# Fitting a nanobody to a Fis family regulatory protein

How does a binder cover exposed hydrocarbon without stranding the charges around it? That was the problem posed by this site on a Fis family regulatory protein from Desulfacinum hydrothermale, where aromatic and aliphatic side chains lay among lysines and arginines, spread over helices and loops. All structures and binding outcomes described here were computed predictions, not measurements.

Target sequence, possibly a single domain: MVSGALWRDKRVVEKFTVRYVRDVLERTEGNVSRAAEMSGLTRAALQKIMRRYGIRSEDYRALSSHSRA

Starting nanobody: QVQLQESGGGLVQAGGSLKLSCTASGLTPSIIGMGWFRQIARKKREFVASIFTILDETNYLDSVKGRFIISRDDAKNTLYLQMNSLKPEDTAVYYCAALAPSPGSSPIRGYAYWGQGTQVTVSS

Predicted structure:
Amino acid sequence: MVSGALWRDKRVVEKFTVRYVRDVLERTEGNVSRAAEMSGLTRAALQKIMRRYGIRSEDYRALSSHSRA
Amino acid sequence: QVQLQESGGGLVQAGGSLKLSCTASGLTPSIIGMGWFRQIARKKREFVASIFTILDETNYLDSVKGRFIISRDDAKNTLYLQMNSLKPEDTAVYYCAALAPSPGSSPIRGYAYWGQGTQVTVSS
């Protein structure tokens, strides 16, 4: 038996977690401190998730309409 | 769709301990985190503690750090809050909440599901 299985399906939790973090970064234009406040996470927790899933704050910066990476 | 039920509240003397439980049930979206909030009489609901499910990352209100411990039991779909060294200032209704963003809709809702609360009263 997988403990806590239905609401704790790891693949589904990962999918929604990544989506949630990307959404808060998009809405805060890559400002990690503001994204942490909006999400209800500490900055450290948010940064751990970003590192784990390869999410970079610079990809969400609102520079002159989409500067090259 | 997620239903949360708190229990474990009660009356306790200052310095004492209580352990709150929150059992999750119902049709579940993915819950990516859970937390405890409290409402002190005549004040707005304030954050107490949270846990993020895939990393077990915990966060605490500064005034409860070192005294309160959030944890979970995945087999029972239950979230806990161990409250030690309780102070009269901790008197409040404690609420369990689940962080479960809706896919494909408004992305930023934070905690979308809430229990009905359990009263904790700390006498001096």

Residues are numbered sequentially along each chain, not by an antibody scheme. Initially, the nanobody's CDR1 loop lay against target W7, F16, T17 and Y20, CDR2 reached target K48 through Y53, and CDR3 extended to target R27 and M38. Each trial applied one or more swaps to the reference, the best design up to that point.

## Trial 1: G104A

G104 in CDR3 only grazed target R19. With alanine there, the design ranked level with the reference and was not kept. A104 brushed target R27 instead, suggesting that an extra methyl group found little to bury.

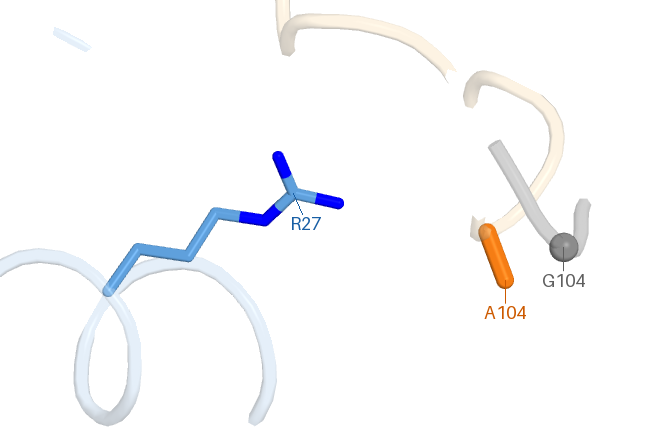
G104A near target R27, with the old binder laid onto the new pose; in close-ups, old side chains are gray, new ones orange and target residues blue. Each close-up shows one of several predicted models, with close polar atoms joined by dashes; a bond that most other predictions lack is treated as absent in the text.

## Trial 2: L99I and Y111R

In CDR3, L99 rested on target Y20, while Y111 skimmed target G40. The pair ranked lower and was dropped. No reliable pose emerged, so the altered branching and the added charge could not be told apart as causes.

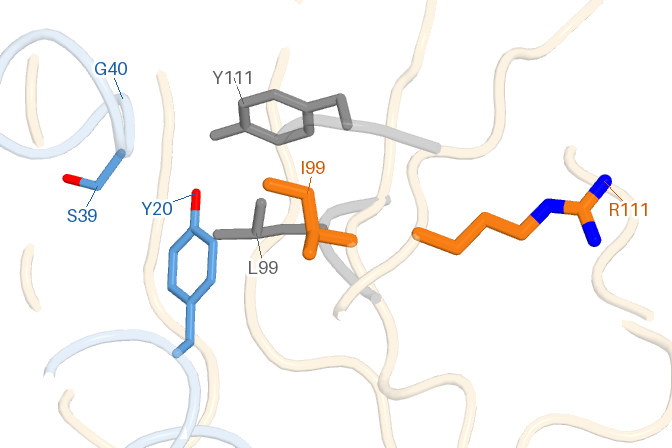
L99I and Y111R laid onto the earlier pose, beside target Y20, S39 and G40.

## Trial 3: G104Y and P107Y

Both CDR3 positions were marginal, G104 near target R19 and P107 near target R27. The ranking hardly moved, and the reference stood. Neither tyrosine settled against the target, so the rings probably added little buried surface.

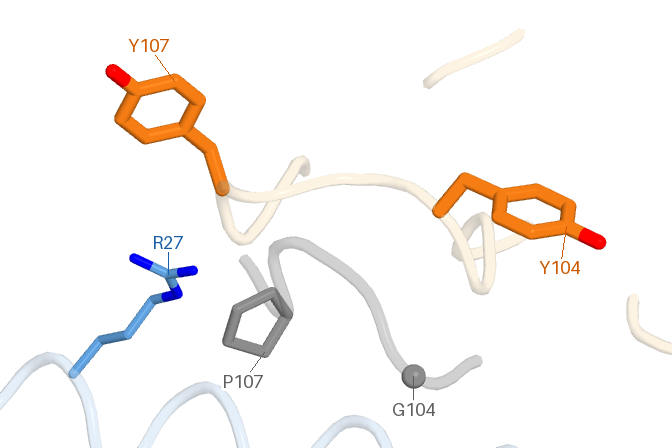
P107Y and G104Y near target R27, with the old binder laid onto the new pose.

## Trial 4: T28I

T28 in CDR1 made glancing contact with target L6. Isoleucine ranked higher and became the reference. It packed against target A5 and L6, and elsewhere binder L99 gained contact with target L41. Trading a hydroxyl for more hydrocarbon plausibly suited this nonpolar stretch of target loop.

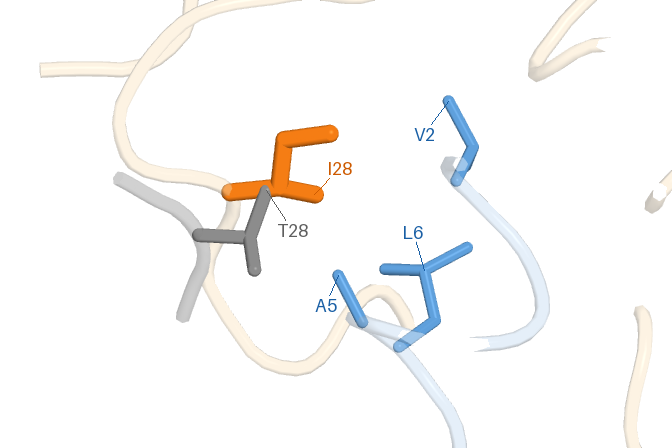
T28I beside target V2, A5 and L6.

## Trial 5: E57D, S106P, I108G and G110A

E57 in CDR2 formed a salt bridge with target K48. In CDR3, S106 made a backbone hydrogen bond to target R27, I108 covered target Y20, D23, V24, R27 and M38, and G110 lightly touched target Y20, M38 and S39.

This combination ranked lower and was discarded. Its pose was uncertain. Removing the broadly packed isoleucine was a plausible cost, though it was not tested alone.

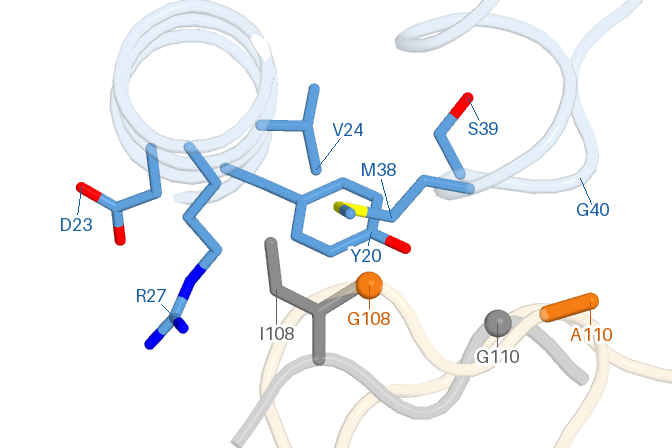
I108G and G110A near target Y20, D23, V24, R27 and M38.

## Trial 6: R109G

R109 in CDR3 had no lasting contact with the target. Glycine ranked far lower, leaving the reference unchanged. The complex could not be modelled with confidence, and the arginine's contacts offered no explanation.

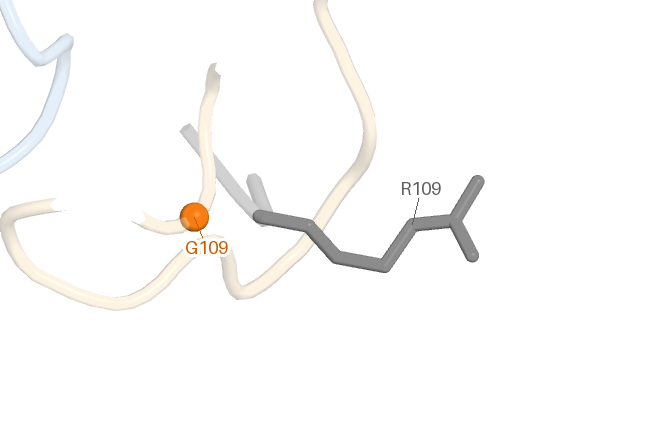
R109G, with no target residue close enough to draw.

## Trial 7: P29F, T53V, I54V and R109G

P29 in CDR1 and R109 in CDR3 lacked steady partners. In CDR2, T53 lay on target W7, and I54 packed on target V13 and T17 while its backbone hydrogen-bonded to target R52.

Together the swaps ranked higher, and all were carried forward. The pose shifted: F29 met target F16, V53 touched target W7 and V13, and V54 spread across target V13, E14, T17 and Y53. Binder G109 and G110 formed backbone-to-backbone hydrogen bonds with target G40 and M38, respectively. Since R109G had been costly alone, its effect apparently depended on the other swaps, perhaps because the new pose let the flexible loop approach the target's backbone.

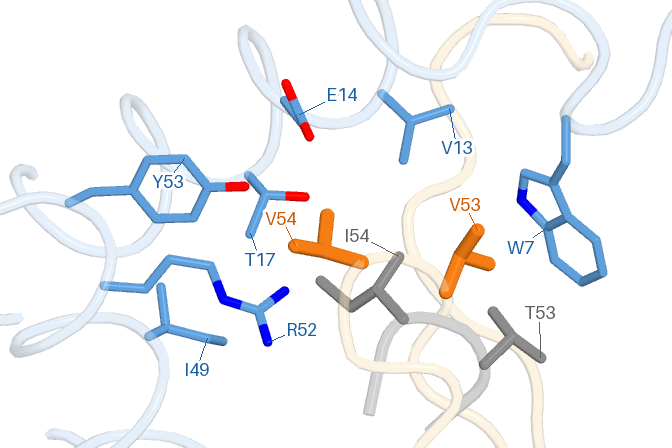
I54V and T53V among target W7, V13, E14, T17 and Y53.

## Trial 8: I28V, F29M, V54I and L55T

In CDR1, I28 sat on target L6 and F29 on target F16. In CDR2, V54 occupied the patch around target V13 and Y53, and L55 lay along target A45, K48 and I49.

The variant ranked far below the reference and was rejected. V28 and I54 kept most of the earlier contacts, but M29 and T55 only brushed the target. Thinner packing at those two positions may have been responsible.

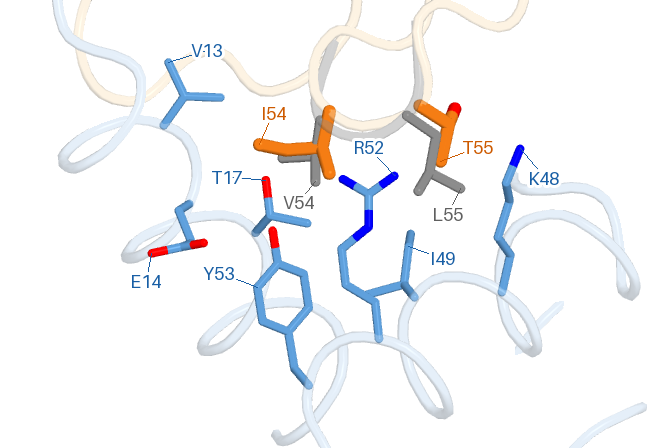
V54I and L55T near target V13, E14, K48, I49 and Y53.

## Trial 9: G33V and F52V

G33 in CDR1 grazed target W7, and F52 in CDR2 packed on target T17, L41 and I49. The double swap ranked higher and took over as the reference.

Both valines touched the target only lightly, but the pose moved again. Binder A24 and I28 reached target W7 and binder I32 reached target L41, while some other contacts lapsed. The benefit may have come from reseating the loops more than from the valines' own contacts.

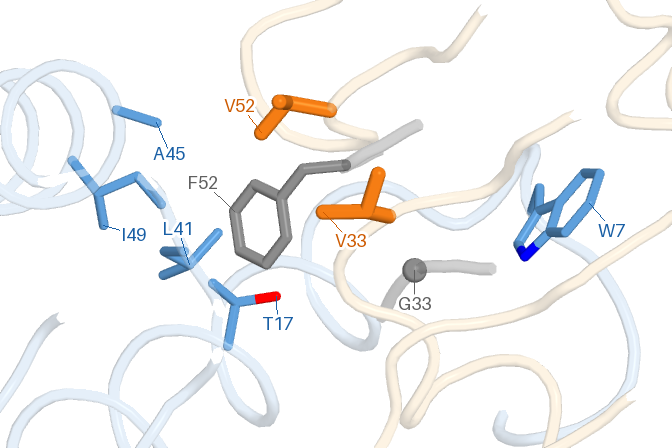
F52V and G33V near target W7, T17, L41, A45 and I49.

## Trial 10: V54S

V54 in CDR2 nestled against target V13, E14, T17, I49 and Y53. Serine ranked lower, so valine stayed. S54 gained a hydrogen bond to target Y53 but lost the packing on target V13 and I49 and the backbone bond to target R52. One new polar contact apparently did not repay those losses in a largely nonpolar patch.

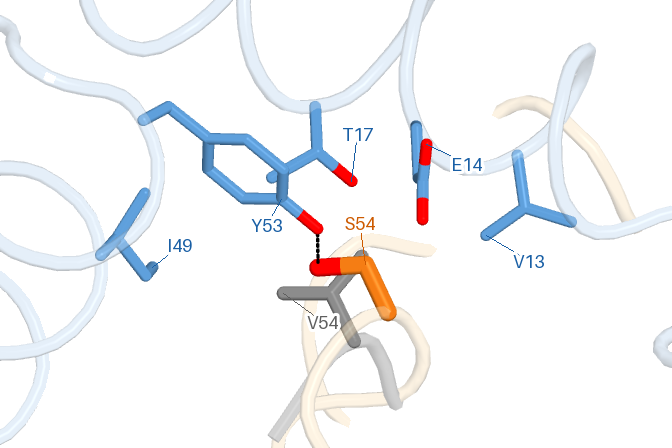
V54S among target V13, E14, T17, I49 and Y53.

## Trial 11: I32G and P107Y

I32 in CDR1 spanned target T17, Y20 and L41, and P107 in CDR3 now packed on target R27 and M38. This pair ranked much lower and was set aside. G32 scarcely reached the target, and Y107 found no stable partner. P107Y had been tolerated in trial 3, but the proline had since gained packing, so either loss could have mattered.

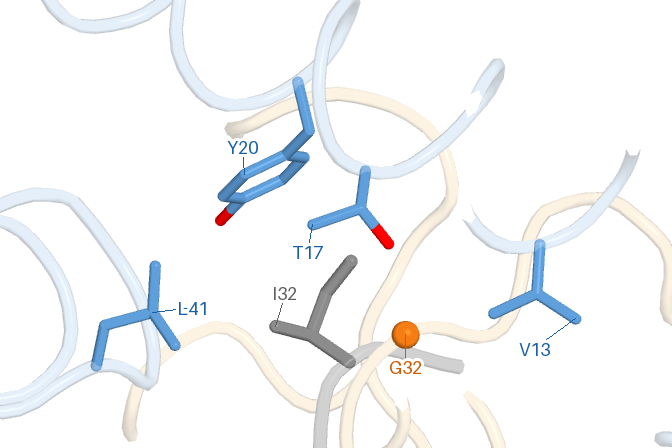
I32G beside target V13, T17, Y20 and L41.

## Trial 12: M34L and L99Y

M34 in CDR1 leaned on target W7, and L99 in CDR3 on target G40. The result ranked far lower, and neither swap was retained. L34 still touched target W7, and Y99 even hydrogen-bonded to the backbone of target G40. However, binder I28 lost target A5 and binder F29 lost target F16, suggesting that the swaps disturbed CDR1's fit.

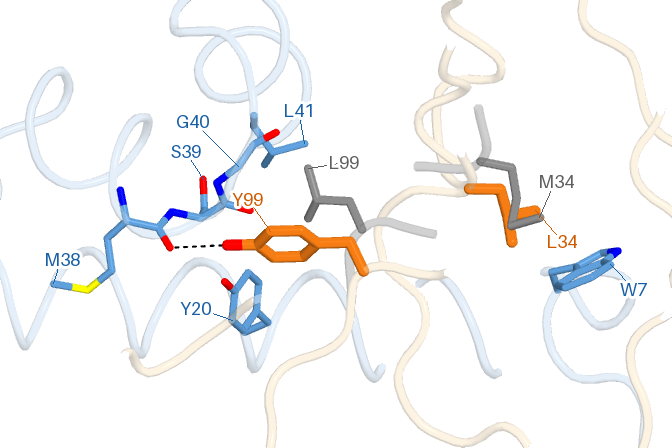
L99Y and M34L near target W7, Y20, S39, G40 and L41.

## Trial 13: I31N and L55M

I31 in CDR1 packed on target W7, while L55 in CDR2 lay against target K48, I49 and R52. The design ranked far lower and was abandoned. Without a dependable pose the cause stayed open, though an amide would be expected to cover tryptophan less well than isoleucine.

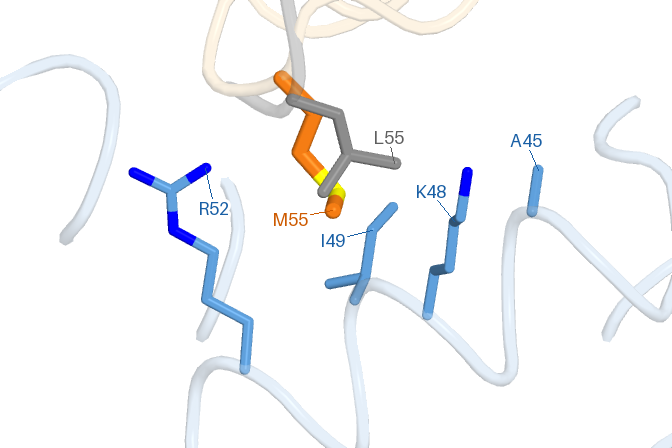
L55M beside target A45, K48, I49 and R52.

## Trial 14: E57D and S105Y

E57 in CDR2 packed and paired its charge with target K48; S105 in CDR3 had no consistent partner. These swaps ranked higher and entered the reference.

D57 preserved the salt bridge, while Y105 made no steady contact. Binder I32 and P101 gained packing on target F16, hinting at an indirect effect. Neither swap could be credited alone, particularly as E57D had also been part of the lower-ranked trial 5.

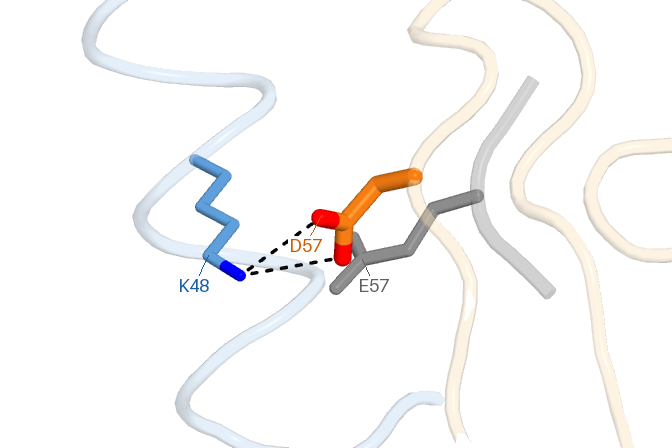
E57D beside target K48.

## Trial 15: I32S and L55F

I32 in CDR1 now covered target F16, T17, Y20 and L41, and L55 in CDR2 still met target K48, I49 and R52. A far lower ranking left the reference in place. No trustworthy pose was found. Serine probably covered too little of the aromatic patch, as glycine had, and phenylalanine may have fitted leucine's space poorly.

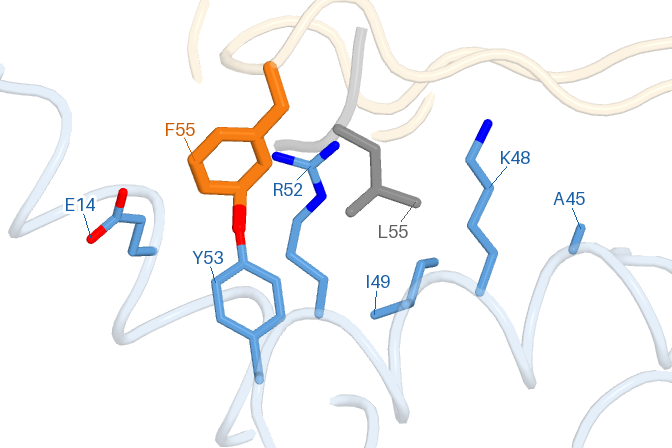
L55F near target A45, K48, I49, R52 and Y53.

## Trial 16: I28T and G109E

I28 in CDR1 packed on target A5 and L6, while the backbone of G109 in CDR3 hydrogen-bonded to target Y20 and M38. The variant ranked well below the reference and went no further. T28 made only fleeting contacts, and E109 kept neither bond. The first loss agreed with trial 4; the second suggested that this pose left little room for a side chain at 109.

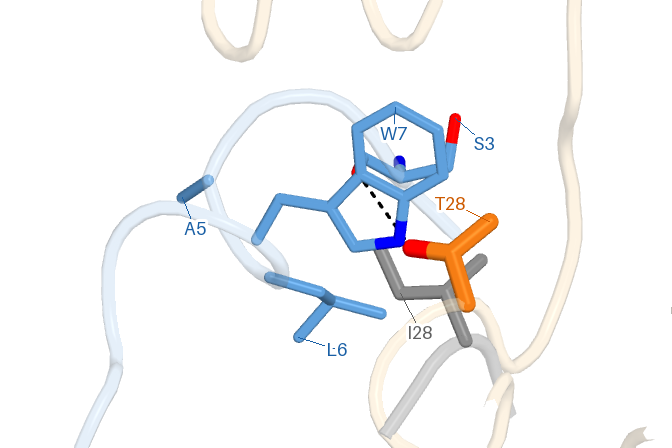
I28T beside target S3, A5, L6 and W7.

## Trial 17: S30Y, M34K, P107S and G109T

In CDR1, S30 touched target F16 and M34 touched target W7. In CDR3, P107 packed on target R27 and M38, P107 and G109 both made backbone hydrogen bonds to target Y20, and G109 also bonded to target M38.

The set ranked far lower and was not adopted. In a shifted pose, Y30 stayed on target F16, but K34 left target W7, S107 merely grazed target R27, and T109 lost the bond to target M38. The cost was probably shared among these losses.

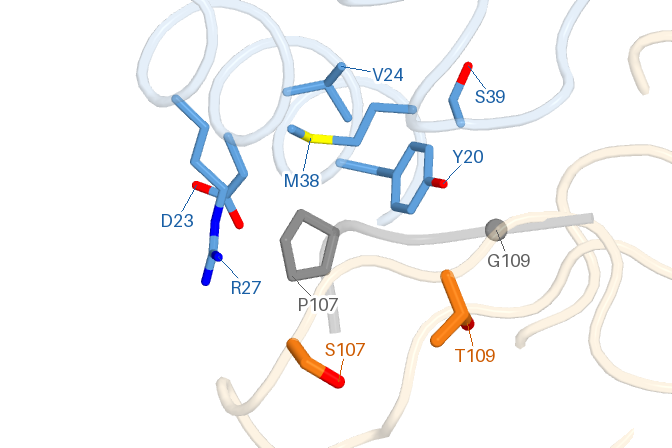
G109T and P107S near target Y20, D23, V24, R27, M38 and S39.

## The resulting design

The best design came from trial 14 and carried T28I, P29F, G33V, F52V, T53V, I54V, E57D, S105Y and R109G. It ranked far higher than the start, with a confidently predicted interface.

Final nanobody: QVQLQESGGGLVQAGGSLKLSCTASGLIFSIIVMGWFRQIARKKREFVASIVVVLDDTNYLDSVKGRFIISRDDAKNTLYLQMNSLKPEDTAVYYCAALAPSPGYSPIGGYAYWGQGTQVTVSS

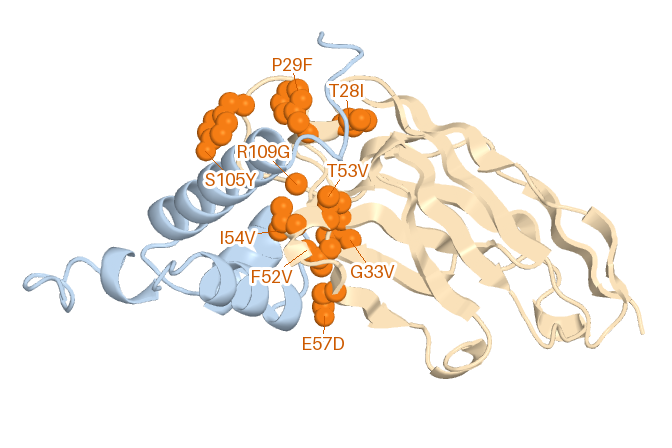
The whole final complex, with the target pale blue, the binder pale orange and side chains that differ from the start as orange spheres.

## What this target wants from a binder

The predictions favored nonpolar coverage from CDR1: isoleucine at 28 for target A5 and L6, phenylalanine at 29 for target V12 and F16, and isoleucine at 32 across target F16, T17, Y20 and L41. Binder M34 and V53 surrounded target W7, helped by framework residues A24, R72 and D74.

In CDR2, they favored compact valines at 52 through 54, leucine at 55 against target I49 and the hydrocarbon stems of target K48 and R52, and an acid at 57 paired with target K48. In CDR3, the final pose suited L99 beside target L41, P101 on the target's aromatic rings, and P107 and G109 offering their backbones for hydrogen bonds.

The clearest things to avoid were small polar residues at 28 and 54, the positions where single swaps tested them. Evidence from combined swaps also argued against shrinking I32, replacing L55, or adding a side chain at 109 once its backbone had engaged the target. A new hydrogen bond did not improve predicted binding when it came at the expense of existing packing.